Editing a nanobody against a PepSY domain-containing protein

The starting design was a nanobody (VHH) of 125 residues, modelled with its CDR3 loop lying along a strand of the target and neighbouring side chains resting against a helix. The target was a PepSY domain-containing protein from Nitrobacteraceae, and the sequence used may be a single domain of it. All structures and binding effects described here were predicted rather than measured.

Target sequence: MKSLLLFVALVFALPSWASADTPGKDWMTAQQVTEKLRSLGYTEVRELEADDGHWEADVVKDGRIFEVHVDPHSGALTKNEPKH

Starting design: QVQLVESGGGVVQPGRSLRLSCAASGSIGRVIMGGWYRQAPGKQRELVASIFVGDGTINYADSVKGRFTISRDNSKNTMYLQMNSLKPEDTAVYYCYALFAYINSDGREVFTDYWGQGTQVTVSS

The predicted pose of the binder on its target:
């Protein structure tokens, strides 16, 4: 038997704060990430964004472009690969 | 693209003042932070002063506190550094810096920084 209680209340109860593409409140800020990347020798930060639970950007070092992923809590680079 | 252009550098005697300007043009996004950095020969580029637009927080390096003042004129997309009581140790290339936020095609916020080409400040006795 189907129920009148189907999903109406469950839909309204779902939190919206669990987006993987939005920076968390306890994440390093975009400025902090940019400063971290500069300390590692990257001279430009392009299109830094929160995506898939981390920071990601195209960055420049020694005239070459890299794609990086930055852990939002530690600031560690979890991906650092050349783009051509 | 954004272009940042510094002006106001030069050669001055110790104790004198200079005012640097940084004009932004192009596809300017929402300003997150503006700042002045400097690099002396043989040294790493260091923060001199910064201003965060959101909460209005201003930071200065200890070596310039009380002598330098950062400010903005939003109507002209221009940032300033008033440098008073200049010392030989202030000799450097000064760079303006800005971090902007943009909304991409997916409606998500992205951040991109820009640097000026630098202006020389020389304080010599």
């Amino acid at each position: 038997m189907k129920s009148l209680l189907l999903f109406v209340a469950l839909v309204f109860a779902l939190p919206s704060w669990a987006s993987a593409d939005t920076p968390g409140k306890d994440w390093m800020t975009a400025q902090q990430v940019t400063e971290k990347l500069r300390s590692l020798g990257y001279t430009e930060v392009r299109e830094l964004e929160a995506d898939d639970g981390h920071w990601e950007a195209d960055v420049v070092k020694d005239g070459r472009i890299f794609e990086v992923h930055v852990d939002p809590h530690s600031g560690a680079l979890t991906k650092n690969e050349p783009k051509h | 693209q954004v272009q940042l252009v510094e002006s106001g550098g030069g050669v001055v005697q110790p104790g004198r003042s200079l005012r640097l300007s940084c004009a932004a043009s192009g596809s300017i996004g929402r300003v997150i932070m503006g700042g002045w950095y400097r690099q002396a020969p043989g040294k790493q580029r260091e923060l001199v002063a910064s201003i965060f637009v959101g909460d209005g927080t201003i930071n200065y390096a200890d070596s310039v506190k009380g002598r330098f003042t950062i400010s903005r004129d939003n109507s002209k997309n221009t940032m300033y550094l008033q440098m008073n009581s200049l010392k030989p140790e202030d000799t450097a290339v000064y760079y303006c810096y800005a971090l902007f936020a943009y909304i991409n095609s997916d409606g998500r916020e992205v951040f991109t920084d820009y640097w000026g080409q630098g202006t020389q400040v020389t304080v010599s006795s």

Residues are numbered sequentially along each chain, without an antibody numbering scheme. In CDR3, the binder's F111 made backbone-to-backbone hydrogen bonds with target E47 and L48, and the binder's D113 did the same with target V45. Binder R108 formed salt bridges with target D21, E49 and D51. At the helix, binder F52 and L99 touched target Q31, while binder Y37, Y97 and W115 gathered around target R38. Each candidate was made from the running best, initially this design, and compared with it.

1. G56D, in CDR2, ranked lower than the starting design. Neither the glycine nor the aspartate kept up any contact with the target, and a new contact between binder L99 and target A30 did not explain the decline. The loop may have needed glycine's conformational freedom, or extra negative charge may have been unwelcome against an acidic target site.

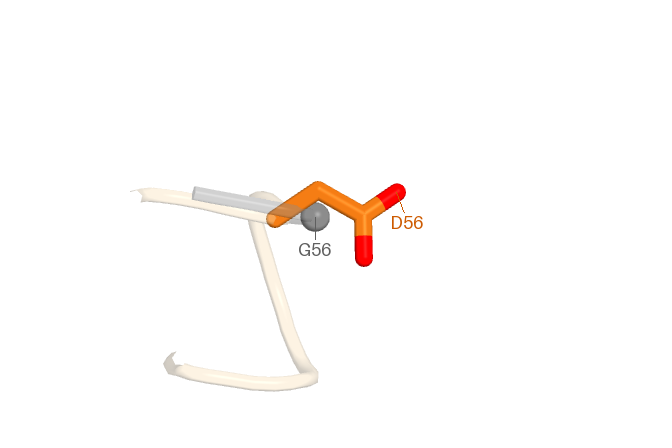
The binder's G56D edit, with no target residue near enough to draw; in close-ups the old side chain is gray, the new one orange and target residues blue. Dashes in these pictures mark polar contacts in a single prediction; a bond that most other predictions lack is treated as absent in the text.

2. The calculation strongly disfavored L99F, in CDR3. Leucine had rested against target Q31, whereas phenylalanine spread across A30, Q31 and T34 of the target helix. Touching more of the target did not make a better design. The rigid ring probably fitted this space less well than the smaller, branched leucine.

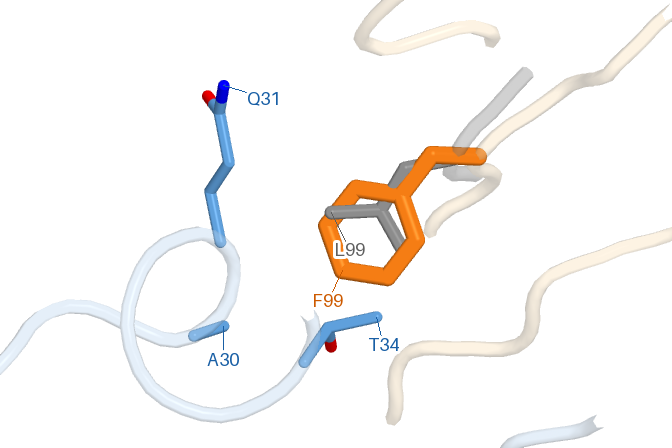
The L99F edit beside target A30, Q31 and T34.

3. T112S, also in CDR3, left the ranking about level and was not kept. Serine preserved threonine's hydrogen bond to the backbone of target E47 and also touched target R46. Both side chains carry a hydroxyl, so threonine's additional methyl group appeared dispensable.

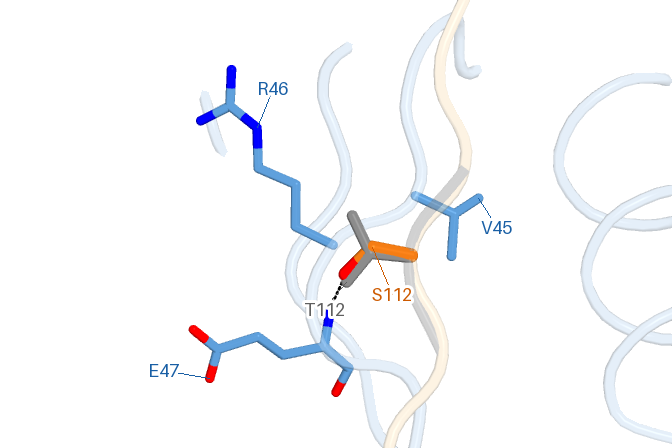
The T112S edit with target V45, R46 and E47.

4. F111Y/T112S ranked higher, and both edits passed into the running best. Like the phenylalanine before it, tyrosine lay against target A30, L48 and W55 and paired its backbone with target E47 and L48. Serine retained the bond to the target's E47 backbone. Because T112S alone had been neutral, the gain probably came from the tyrosine or from the combination. The contacts were unchanged and did not reveal what the tyrosine hydroxyl added.

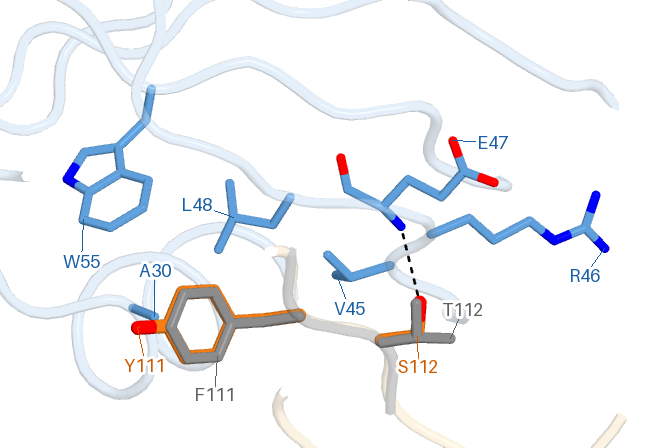
The F111Y/T112S edits among target A30, V45, R46, E47, L48 and W55.

5. With S112G, the candidate ranked lower. The serine's hydrogen bond to the target's E47 backbone disappeared, and glycine only grazed target V45. Elsewhere, binder M33 met target Q31 and binder N104 bonded to target E47, while binder R108 lost its close packing with target D21. The missing hydrogen bond was a likely cause, and glycine's flexibility may also have loosened a segment that had to lie extended along the target.

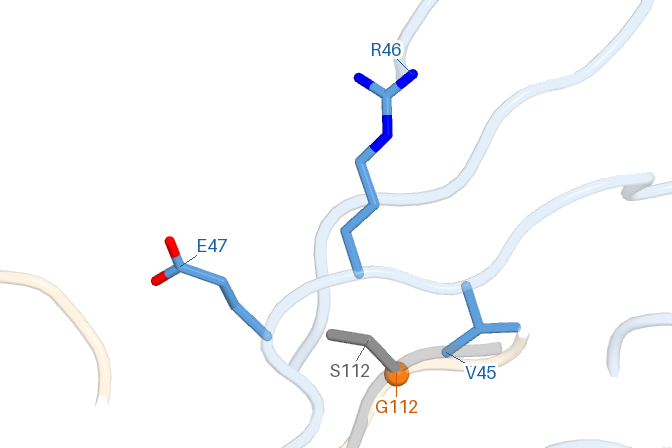
The S112G edit next to target V45, R46 and E47.

6. Y111H was heavily disfavored. Tyrosine had covered the nonpolar patch formed by target A30, L48 and W55, but the histidine candidate could not be placed reliably, leaving no new contacts to interpret. A smaller, more polar ring was plausibly a poor match for that surface.

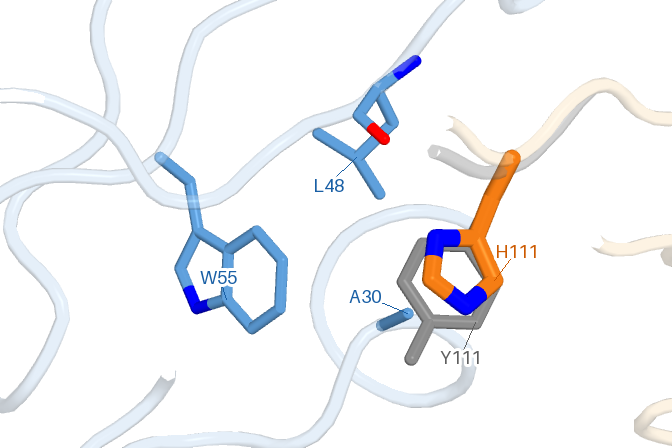
The Y111H edit with target A30, L48 and W55.

7. The calculation favored F52I, in CDR2, and it was carried forward. Both phenylalanine and isoleucine leaned on Q31 of the target helix, so the contacts alone did not account for the gain. A compact aliphatic side chain may have sat more comfortably there than a broad ring.

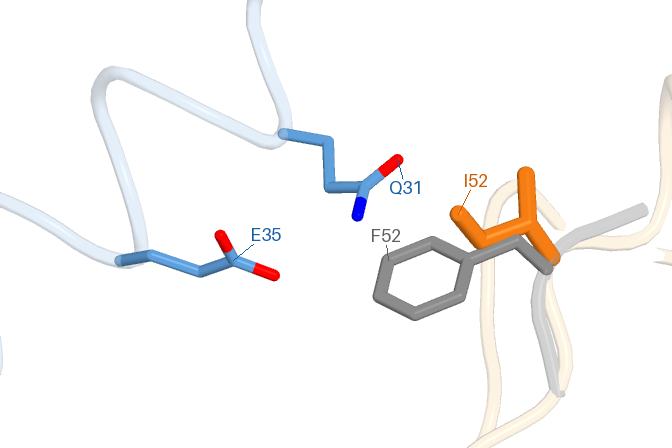
The F52I edit near target Q31 and E35.

8. L99F/Y111F ranked below the running best. Binder L99, which by now touched target Q31 and T34, gave way to a ring that also reached target A30. At binder position 111, phenylalanine kept the tyrosine's packing partners and backbone bonds. This candidate could not divide the loss between its edits, although the direction agreed with the earlier results for L99F and F111Y/T112S.

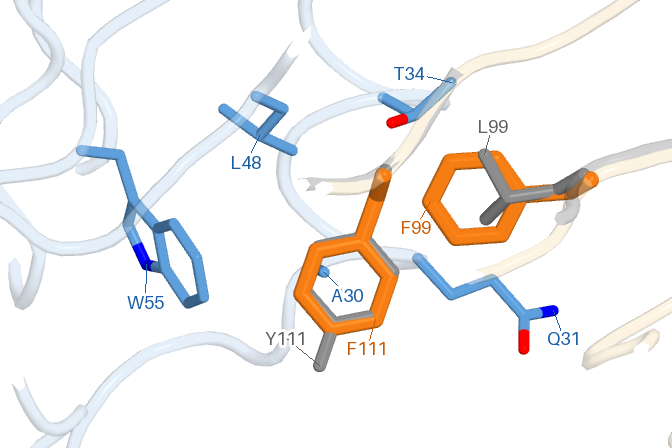
The L99F/Y111F edits with target A30, Q31, T34, L48 and W55.

9. D106R, in CDR3, ranked higher and joined the running best. The aspartate had made no lasting contact with the target, whereas arginine formed a salt bridge with target E49. Reversing the charge probably helped both by supplying a long, positive side chain able to reach the glutamate and by removing a negative charge near an acidic surface. It extended the charge pairing that binder R108 already provided in this region.

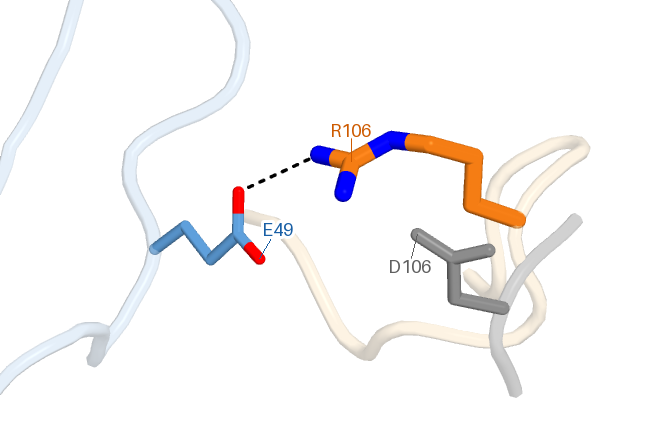
The D106R edit and target E49.

10. Y97R, at the base of CDR3, ranked far lower. Tyrosine had both lain against target R38 and hydrogen-bonded to it. Arginine gave up those interactions and put a positive charge close to another, which was probably repulsive. Packing was also lost between binder R108 and target D21, and between binder D113 and target E44. The value of an added arginine evidently depended on its immediate neighbours, even on a largely acidic site.

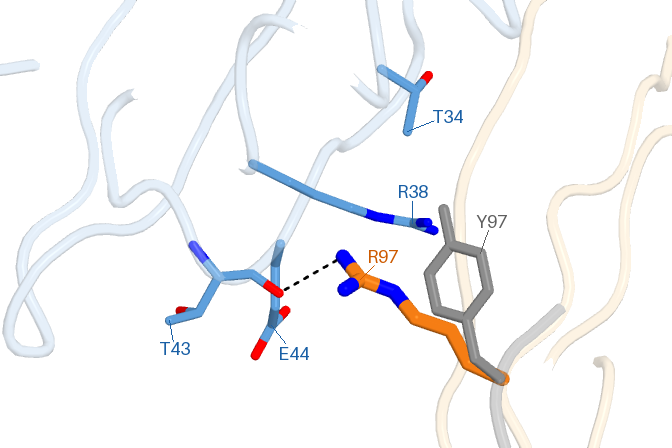
The Y97R edit among target T34, R38, T43 and E44.

11. I52M was neither favored nor disfavored, so isoleucine stayed. Methionine maintained the contact with target Q31. Elsewhere, binder W115 gained packing against target R38, and binder L99 lost its contact with target T34. Position 52 seemed to accept either a branched or a flexible nonpolar side chain.

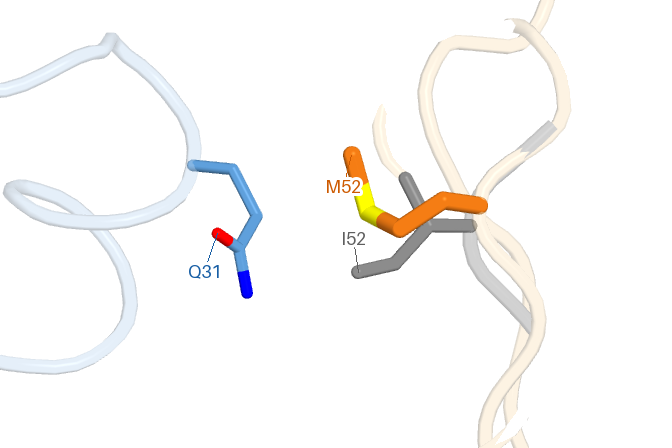
The I52M edit beside target Q31.

12. The Y111K candidate ranked lower. Lysine preserved the backbone bonds to target E47 and L48 and still touched target A30, but it lost the tyrosine's packing against target L48 and W55. Binder W115 gained a contact with target R38. Since the backbone pairing survived, the result suggested that the ring's coverage of the nonpolar patch mattered in its own right.

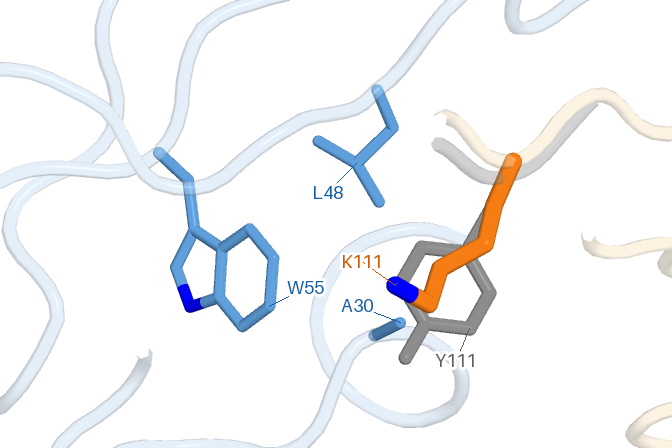
The Y111K edit with target A30, L48 and W55.

13. S112N was disfavored by the calculation. Asparagine hydrogen-bonded to the backbone of target E47 just as serine had, so the contacts offered no explanation. Its larger amide may have been harder to accommodate beside the paired backbones than the short hydroxyl side chain of serine or threonine.

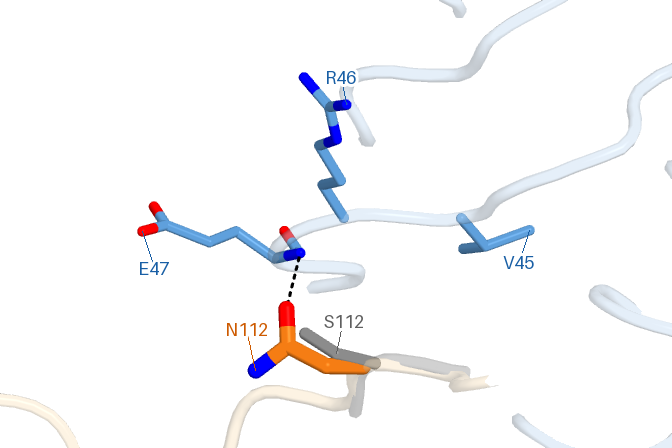
The S112N edit alongside target V45, R46 and E47.

14. D113Y, in CDR3, ranked far below the running best. Aspartate had touched target E44 and V45, and had supplemented its backbone pairing with a side-chain hydrogen bond to the target's V45 backbone. Tyrosine kept the pairing and spread over target T34, R38, T43, E44 and V45, but the side-chain bond was gone. Binder W115 also lost its hydrogen bond to the backbone of target T43. Broader packing apparently could not replace these precisely placed polar interactions.

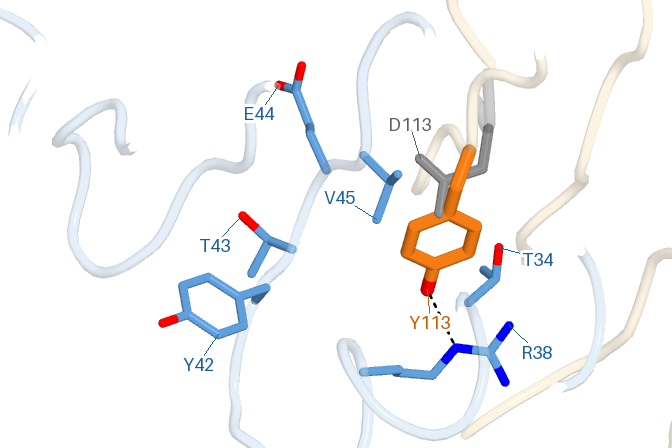
The D113Y edit among target T34, R38, Y42, T43, E44 and V45.

15. The calculation disfavored Y111D/S112Q by a wide margin. The original pair had supplied ring packing and hydrogen bonds along the target strand, and no dependable placement emerged for their replacements. Putting a carboxylate against a nonpolar patch would be expected to be costly, and glutamine may have been too long for position 112. Neither edit was tried alone, so their shares of the loss remained unknown.

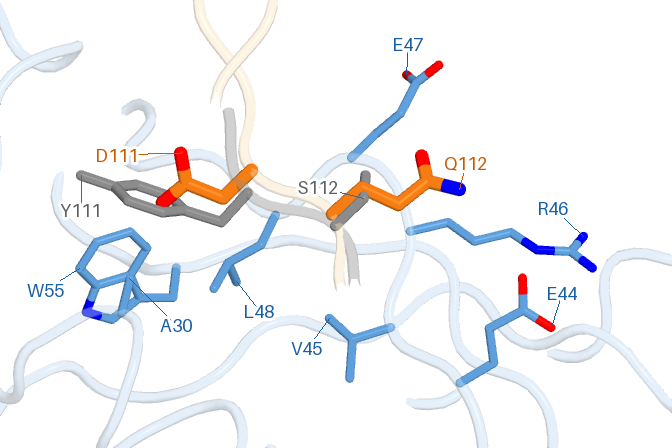
The Y111D/S112Q edits with target A30, E44 through L48, and W55.

16. V110S/S112E, both in CDR3, ranked lower and left the running best in place. Valine had rested on target E47 and E49, while serine touched only E49 and hydrogen-bonded to it. Glutamate at binder position 112 lay against target R46 without forming a salt bridge, and the bond to the target's E47 backbone was lost. New contacts from binder N104 to target E49 and from binder W115 to target R38 did not make up the difference. Either the reduced packing or the lost hydrogen bond could have been responsible.

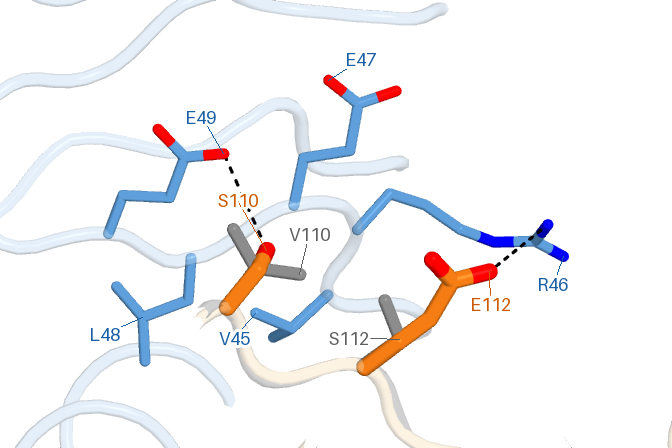
The V110S/S112E edits along target V45, R46, E47, L48 and E49.

The best design overall was candidate 9, which carried F52I/D106R/F111Y/T112S. It ranked far higher than the starting design, and its interface was predicted with confidence.

Final design: QVQLVESGGGVVQPGRSLRLSCAASGSIGRVIMGGWYRQAPGKQRELVASIIVGDGTINYADSVKGRFTISRDNSKNTMYLQMNSLKPEDTAVYYCYALFAYINSRGREVYSDYWGQGTQVTVSS

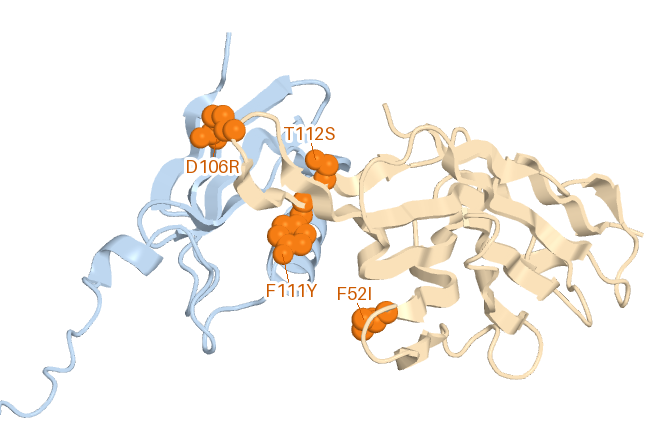
The whole final complex, with the target in pale blue, the binder in pale orange and the side chains that differ from the start as orange spheres.

Against this target, the predictions favored a binder whose CDR3 paired its backbone with target V45, E47 and L48. Within that segment, binder position 111 called for a large aromatic ring over target A30, L48 and W55, with tyrosine apparently better than phenylalanine. Position 112 suited serine or threonine, whose short side chains could bond to the target backbone. Aspartate at 113 and tryptophan at 115 supplied further bonds to that backbone, and valine remained at 110, although its only replacement came with another edit.

Around this core, the predictions favored arginines at binder positions 106 and 108, facing the acidic group of target D21, E49 and D51. At the helix, they favored moderately sized nonpolar side chains against target Q31, namely isoleucine or methionine at binder position 52 and leucine at 99, with binder Y37 and Y97 retained against target R38. The binder's Y37, R108 and W115 were never edited, so their roles rested on modelled contacts alone.

The binder edits to avoid, according to the predictions, were a positive charge at 97, bulky rings at 99 or 113, histidine or a charged residue at 111, glycine or larger polar side chains at 112, and aspartate in place of glycine at 56. Matching the local shape and charge while preserving hydrogen bonds to the target backbone was a better guide to predicted binding than simply touching more of the target.